Mutating a nanobody against an anti-sigma factor antagonist

The target is an anti-sigma factor antagonist: MTDPTLTATRRTHAGGATVLAVAGELDHHTAPELTRLIQEEPFGPALPVLIDLSGLTYCDSTGITVLIGADRQAREAGAPLVLVGVTADQMHVFRIIGLDQLFTFQPTVEDAIEALRA

The starting nanobody, numbered sequentially along its chain, is: QVQLQESGGGLVQAGGSLRLSCAASGNTRVILDMGWYRQAPGKEREFVAGIDVFGRAEYADSVKGRFTISRDNAKNTVYLQMNSLKPEDTAVYYCAVTRIDLEGGPEELDYWGQGTQVTVSS

Co-folded model of the target and the binder:
Amino acid sequence: MTDPTLTATRRTHAGGATVLAVAGELDHHTAPELTRLIQEEPFGPALPVLIDLSGLTYCDSTGITVLIGADRQAREAGAPLVLVGVTADQMHVFRIIGLDQLFTFQPTVEDAIEALRA
Amino acid sequence: QVQLQESGGGLVQAGGSLRLSCAASGNTRVILDMGWYRQAPGKEREFVAGIDVFGRAEYADSVKGRFTISRDNAKNTVYLQMNSLKPEDTAVYYCAVTRIDLEGGPEELDYWGQGTQVTVSS
């Protein structure tokens, strides 16, 4: 069991948004699982994708790179992408390195869904 | 385009200390990992120390307990405090950073400094 430390799952929320839920440690060893899930996602303008990071306990630079790649893929397809459940400590790091202005953030899946309706 | 400027190298007696600095300038948006490598004459370049955006450090076994890496994200600067220096630490020390270019470049880009000489006399 070399990578039991990450769980990445897909579900469809009411209203058609995809939720990619990430729990555990996102690093060089585990990033391929999330990358695969993102690569399988059919991004499009009417297909919002929410990445739920509320279960994330550890993230390194490889994990950040995967999230940036997801944002780029979403932008290229015209798809809305929202990061959900980022902790205050994680947000502080994102702000310092300039990623707070790249990503869209919401506290919960429900908040993200409401914001997308506007 | 990132430019890396190393400083702090020099000649020191064994047991002494040096502090290396490396400041990144230019397009510094989304610098991820920062670190130090070294190359002694006739040897391959080897990893010395690295530090991620969260401040978590990693060290080569040969320098653990003697060297300390740190970074100042506001200044895009990485430091290497080198204590208890040994003659085998003699090398050219290179600063390296990994950056993501948000304007559609490659996913990750590695940048290297020109190197600073560290010489430890016995």
């Amino acid at each position: 069991m070399t990578d039991p430390t990450l769980t990445a799952t897909r579900r469809t929320h009411a209203g058609g948004a995809t939720v990619l839920a990430v729990a555990g440690e996102l690093d060089h060893h585990t990033a391929p699982e999330l990358t695969r899930l993102i690569q399988e996602e059919p991004f499009g303008p009417a297909l919002p994708v929410l990445i739920d990071l509320s279960g994330l306990t550890y993230c390194d630079s490889t994990g950040i790179t995967v999230l940036i790649g997801a944002d780029r893929q979403a932008r290229e397809a015209g798809a809305p992408l929202v990061l959900v459940g980022v902790t205050a400590d994680q947000m502080h790091v994102f702000r310092i390195i300039g990623l707070d202005q790249l990503f869209t953030f919401q506290p919960t899946v429900e908040d993200a869904i409401e914001a997308l309706r506007a | 385009q990132v430019q890396l400027q190393e400083s702090g190298g020099g000649l020191v007696q064994a047991g002494g200390s040096l502090r290396l600095s490396c400041a990144a300038s230019g397009n510094t948006r989304v610098i991820l990992d920062m670190g130090w490598y070294r190359q002694a004459p006739g040897k391959e370049r080897e990893f010395v120390a690295g530090i991620d955006v969260f401040g978590r450090a990693e060290y080569a076994d040969s320098v653990k307990g003697r060297f300390t890496i740190s970074r100042d994200n506001a200044k895009n600067t990485v430091y290497l405090q080198m204590n208890s220096l040994k003659p085998e630490d003699t090398a050219v020390y290179y600063c390296a950073v990994t950056r993501i270019d948000l304007e559609g470049g490659p996913e990750e880009l590695d940048y290297w400094g020109q190197g600073t000489q560290v010489t430890v006399s016995s």

All structures and binding effects described here are predicted by a model, and none comes from an experiment.

The first mutant changes glutamate 107 to leucine in the binder's CDR3 loop, where the glutamate has no stable contact with the target. Computed binding is essentially unchanged. Leu107 rests against target Thr65, apparently to little benefit, and the starting design remains the parent.

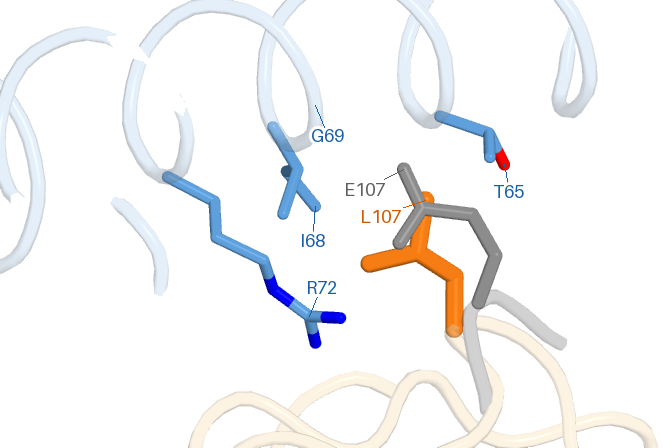
Glutamate 107 to leucine, with the old side chain gray, the new one orange, and target Thr65, Ile68, Gly69 and Arg72 blue. Here and below, any dashes link polar atoms that lie close in one sampled model; a bond that most other predictions lack is treated as absent in the text.

In CDR1, leucine 32 to glutamine replaces a side chain lying against target Ser61 and Ile64. Computed binding goes down sharply. The binder can no longer be placed with confidence, so the new contacts are unknown, but burying a polar amide beside Ile64 may be costly.

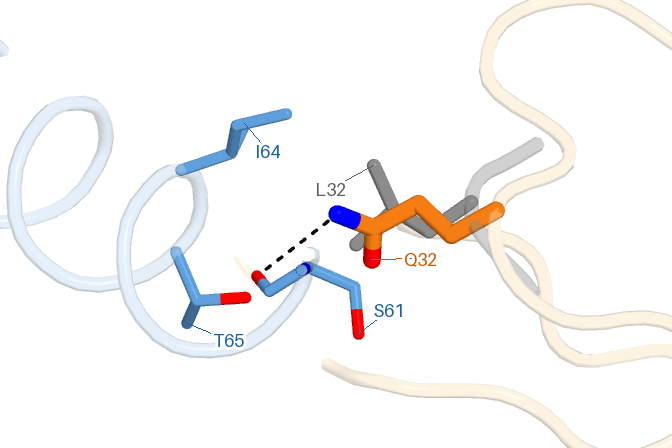
Leucine 32 to glutamine, with target Ser61, Ile64 and Thr65.

Arginine 29 to asparagine alters a CDR1 residue that only grazes target Gly98. The mutation is computed to be neutral and is not kept. Asn29 has no lasting contact, and there is probably little to lose here in this parent.

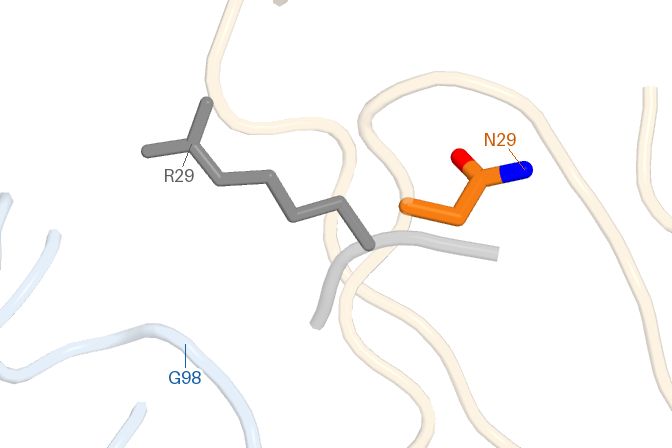
Arginine 29 to asparagine, with target Gly98.

A CDR3 mutant pairs isoleucine 100 to asparagine with glycine 105 to tyrosine. Ile100 sits on the target's helical Thr65 and Ile68, while Gly105 brushes target Arg72. Computed binding holds level, and the parent stays. Asn100 retains only Ile68, Tyr105 still just reaches Arg72, and binder Glu108 gains a hydrogen bond to target Ser61, perhaps offsetting the lost packing.

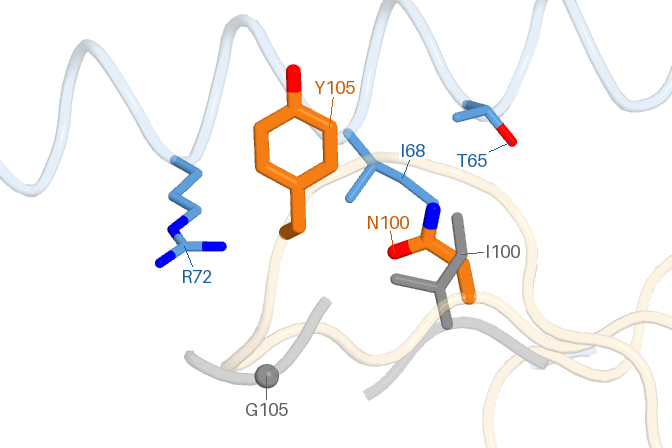
Isoleucine 100 to asparagine and glycine 105 to tyrosine, with target Thr65, Ile68 and Arg72.

Valine 30 to phenylalanine enlarges a CDR1 residue that touches Leu99 in a target loop. Affinity is expected to stay about the same, so valine remains. Phe30 contacts target Gly98 and Leu99 and forms a backbone-to-backbone hydrogen bond with Ile97. These added contacts do not explain the flat result.

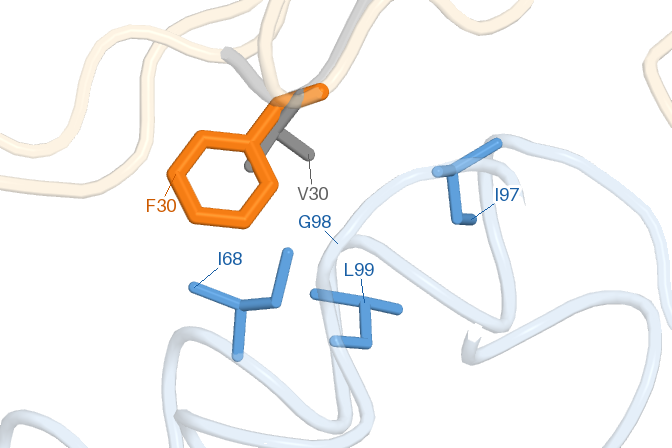
Valine 30 to phenylalanine, with target Ile68, Ile97, Gly98 and Leu99.

In CDR2, phenylalanine 54 to tyrosine adds a hydroxyl to a ring nestled against target Cys59, Ile64 and Val93. Computed binding goes up, and this mutant becomes the parent. Tyr54 keeps those contacts, reaches target Asp60 and Gln90, and hydrogen bonds to Gln90. The hydroxyl likely finds a polar partner at the edge of the patch while the ring preserves the hydrophobic fit.

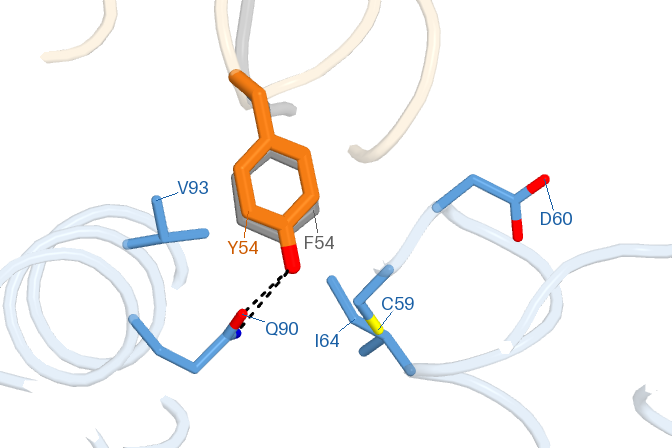
Phenylalanine 54 to tyrosine, with target Cys59, Asp60, Ile64, Gln90 and Val93.

Next come leucine 32 to tyrosine and, in CDR2, valine 53 to leucine. Leu32 touches target Ser61 and Ile64, and Val53 touches target Val93 and Ile97. The pair is computed to be strongly unfavorable. Tyr32 adds target Asp60 and a hydrogen bond to the Cys59 backbone, and Leu53 adds target Ile96. However, binder Val30 leaves target Leu99, and binder Tyr54 trades its packing against target Cys59 and Ile64 for Tyr58 and a bond to the Cys59 backbone. The larger side chains may crowd their neighbors, though neither can be blamed alone.

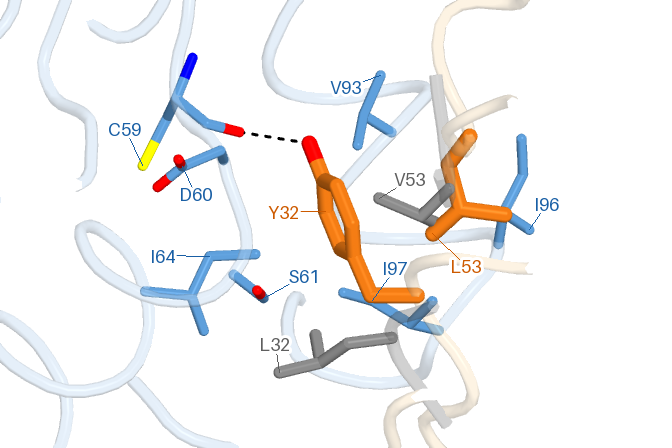
Leucine 32 to tyrosine and valine 53 to leucine, with target Cys59, Asp60, Ser61, Ile64, Val93, Ile96 and Ile97.

Another mutant combines valine 53 to proline with aspartate 110 to valine. Val53 lies against target Val93 and Ile97, whereas Asp110 in CDR3 has no steady partner on the target. The pair is expected to enhance affinity, and both mutations join Tyr54 in the parent. Pro53 keeps only Ile97, and Val110 stays unengaged. Binder Arg29 settles onto target Gly98 and binder Arg56 gains a hydrogen bond to target Tyr58, while binder Leu102 leaves target Ile68. Proline may stiffen CDR2 in a useful shape, but its share of the gain is unknown.

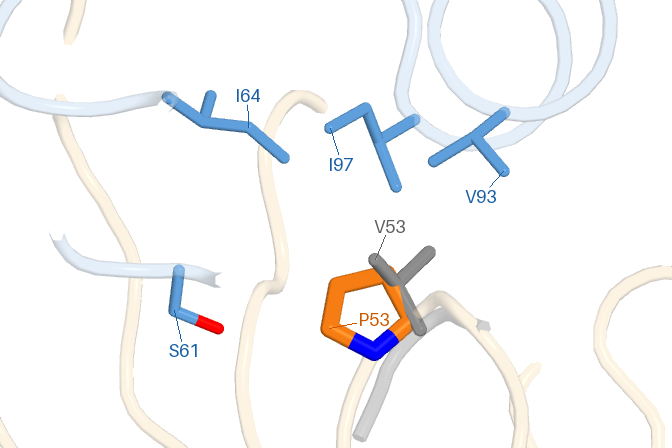
Valine 53 to proline, with target Ser61, Ile64, Val93 and Ile97.

Valine 30 to glutamine is then paired with aspartate 52 to leucine. In this parent, Val30 touches target Leu99 and shares a backbone hydrogen bond with Ile97, while Asp52 in CDR2 skims target Asp60 and Ser61. Computed binding goes down steeply. The binder shifts, putting Gln30 on target Ile96 and Ile97, and Leu52 on target Tyr58, Cys59 and Asp60. Binder Arg29 loses target Gly98, and binder Asp33 approaches target Asp60. Lost anchoring and repulsion between these negative charges may both contribute.

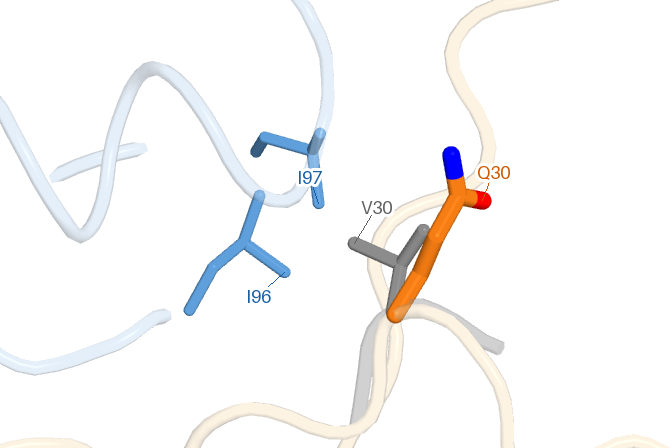
Valine 30 to glutamine, with the old binder overlaid on the new pose beside target Ile96 and Ile97.

Valine 30 to isoleucine lengthens the same residue, which engages target Ile97 and Leu99, by one carbon. This is computed to be unfavorable. Ile30 touches target Gly98 and Leu99 but lacks the backbone bond, and binder Arg29 no longer packs against Gly98. Since phenylalanine allows that bond, the likely trouble is shape more than size.

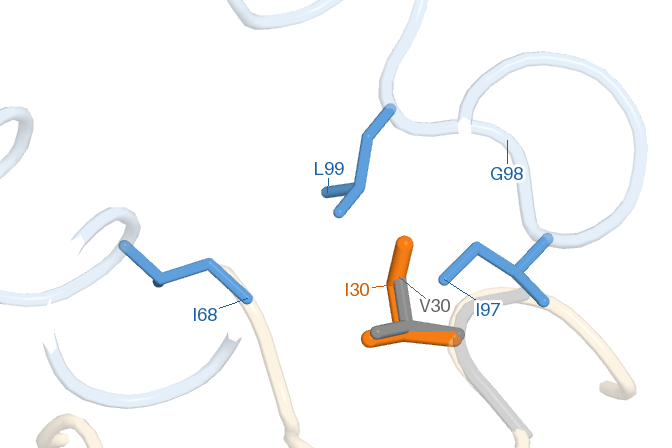
Valine 30 to isoleucine, with target Ile68, Ile97, Gly98 and Leu99.

Arginine 29 to tyrosine replaces a residue that now lies on target Gly98 and hydrogen bonds to its backbone. The mutation is expected to reduce affinity. Tyr29 finds no stable contact, binder Val30 loses its backbone bond, and binder Leu32 leaves target Ile64, although CDR3 gains bonds to target Arg72. Given the earlier neutral asparagine, Arg29 seems to matter once it is engaged.

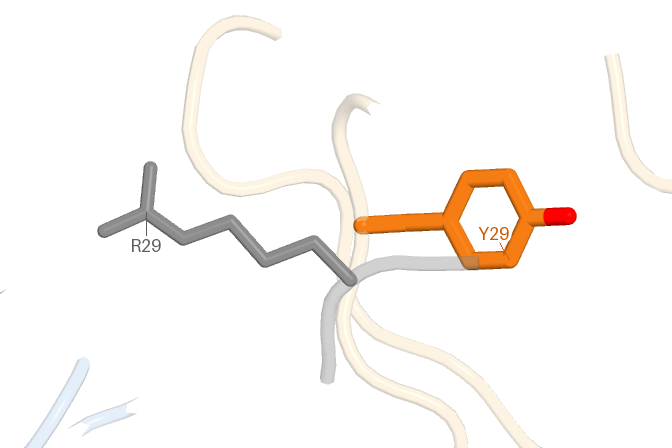
Arginine 29 to tyrosine, with the old binder overlaid on the new pose and no target residue near enough to draw.

In CDR2, arginine 56 to tyrosine changes a residue that rests on target Tyr58 and hydrogen bonds to both Tyr58 and the Cys59 backbone. Computed binding goes down by a wide margin. Tyr56 keeps the packing but neither bond, suggesting that this target loop needs arginine's long reach and hydrogen bond donors. New CDR3 backbone bonds to target Arg72 do not compensate.

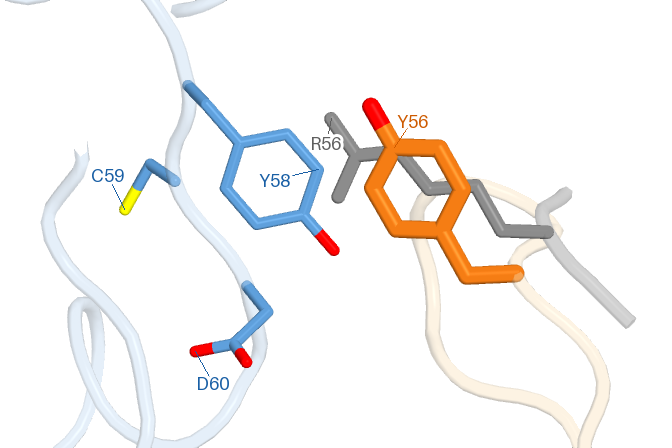
Arginine 56 to tyrosine, with target Tyr58, Cys59 and Asp60.

Valine 30 to isoleucine returns alongside leucine 109 to tyrosine. Val30 holds target Ile97 and Leu99, while Leu109 in CDR3 has no consistent contact. The combination is computed to be unfavorable. Ile30 keeps Leu99 but again lacks the backbone bond, binder Leu32 loses target Ile64, and Tyr109 picks up nothing. Isoleucine's effect on its own could account for this.

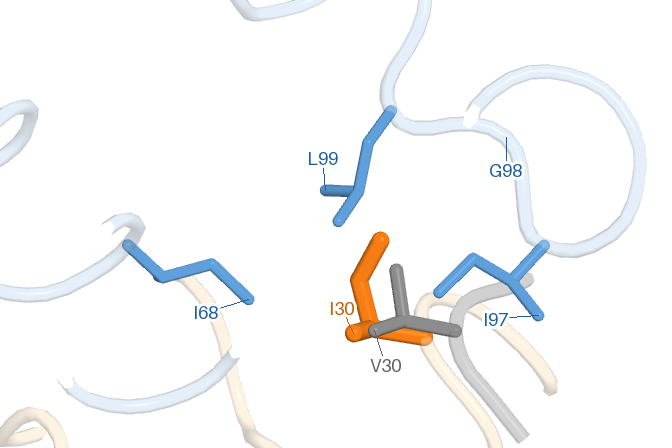
Valine 30 to isoleucine in the double mutant, with target Ile68, Ile97, Gly98 and Leu99.

The next mutant joins valine 30 to phenylalanine with tyrosine 54 to phenylalanine. Val30 meets target Ile97 and Leu99, and Tyr54 spans target Cys59, Asp60, Ile64, Gln90 and Val93. The pair is expected to reduce affinity greatly. Phe30 keeps its backbone bond and adds target Gly98, but Phe54 gives up Asp60 and Gln90, and binder Arg29, Leu32 and Glu108 also lose contacts. The missing hydroxyl probably matters, though Phe30 may also fit this parent less well than the starting design.

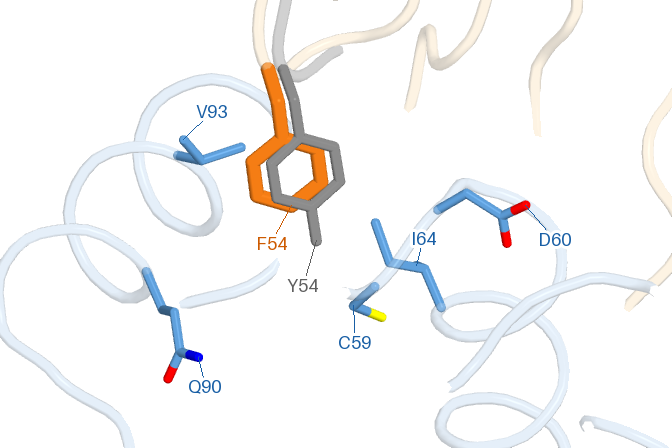
Tyrosine 54 to phenylalanine, with target Cys59, Asp60, Ile64, Gln90 and Val93.

Glycine 104 to proline affects a CDR3 residue whose backbone hydrogen bonds to target Arg72. Computed binding hardly moves, and the parent stays. Pro104 preserves the bond, presumably because it needs only the backbone carbonyl. Binder Pro106 gains target Ile68, while binder Glu108 loses its bond to target Thr65.

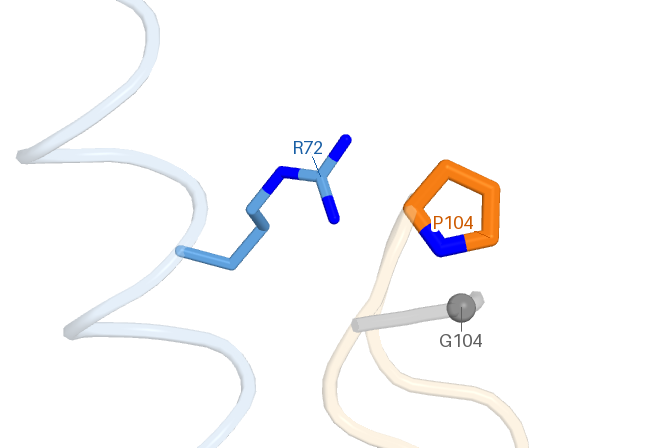
Glycine 104 to proline, with target Arg72.

Arginine 56 to valine shortens the side chain bonded to target Tyr58 and Cys59. Computed binding goes down. Val56 scarcely reaches Tyr58, and binder Leu32 slips off target Ser61. The missing hydrogen bonds are again the likely cause, though the contacts do not explain why valine costs less than tyrosine.

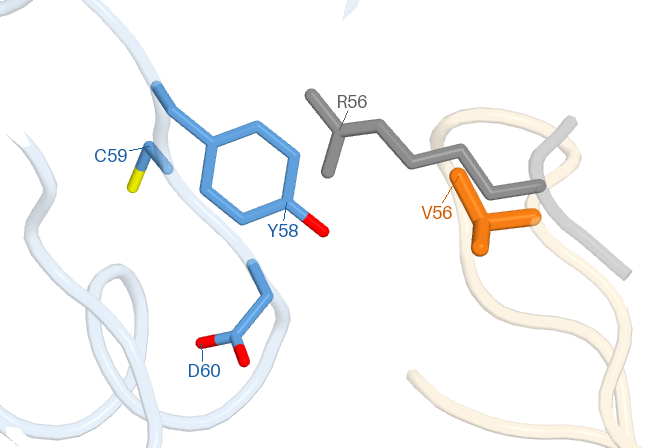
Arginine 56 to valine, with target Tyr58, Cys59 and Asp60.

Leucine 32 to valine and arginine 56 to glutamate are made together. Leu32 contacts target Ser61 and Ile64, and Arg56 holds target Tyr58 and Cys59. The mutant is computed to be unfavorable. Val32 keeps both partners, but Glu56 disengages, and binder Asp33 loses its hydrogen bond to Ser61. Losing arginine's bonds would fit the other position 56 mutants, although Val32 may contribute.

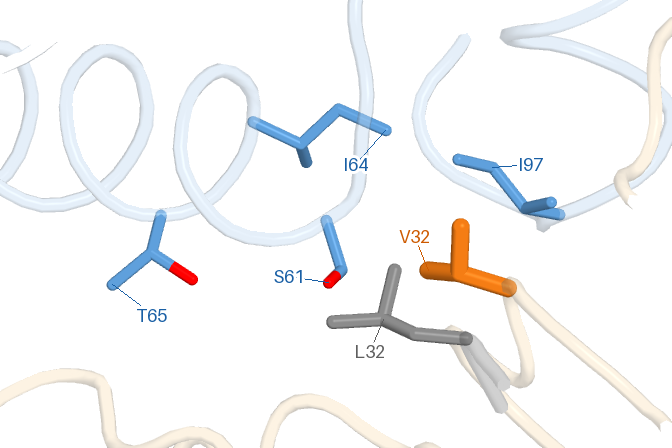
Leucine 32 to valine, with target Ser61, Ile64, Thr65 and Ile97.

The best design carries valine 53 to proline, phenylalanine 54 to tyrosine and aspartate 110 to valine. Together they are expected to enhance affinity greatly over the start, with moderate confidence in the predicted interface.

Its sequence is: QVQLQESGGGLVQAGGSLRLSCAASGNTRVILDMGWYRQAPGKEREFVAGIDPYGRAEYADSVKGRFTISRDNAKNTVYLQMNSLKPEDTAVYYCAVTRIDLEGGPEELVYWGQGTQVTVSS

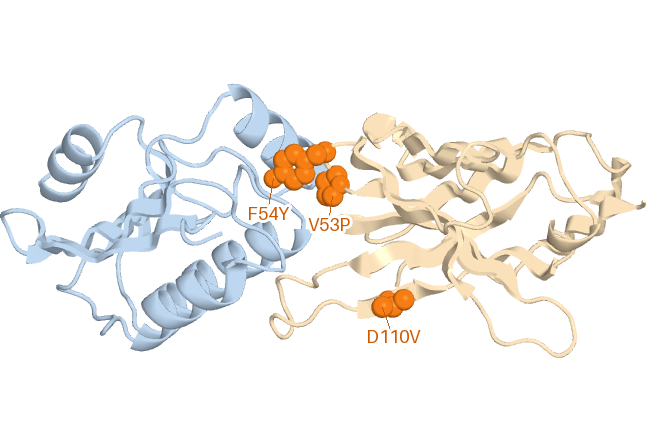
The final complex, with the target pale blue, the binder pale orange and the mutated side chains as orange spheres.

Against this target, the predictions favor a binder that combines snug packing with well-placed hydrogen bonds. In CDR2, they favor Tyr54, with its ring on target Ile64 and Val93 and a bond to Gln90, and Arg56, which bonds to target Tyr58 and Cys59. Binder Pro53 and Val110 are supported only as a pair. In CDR1, they favor Arg29 on target Gly98, a compact Val30 that keeps its backbone bond to target Ile97, and a medium-sized, hydrophobic Leu32 against target Ser61 and Ile64. CDR3 covers target Thr65, Ile68 and Arg72 and appears more tolerant of change. The predictions argue against replacing binder Arg56 or an engaged Arg29, removing the Tyr54 hydroxyl, or placing isoleucine at position 30 or glutamine at 32. Less directly, they also discourage extra bulk at binder positions 32 and 53 together, and changes that push an acidic side chain toward target Asp60.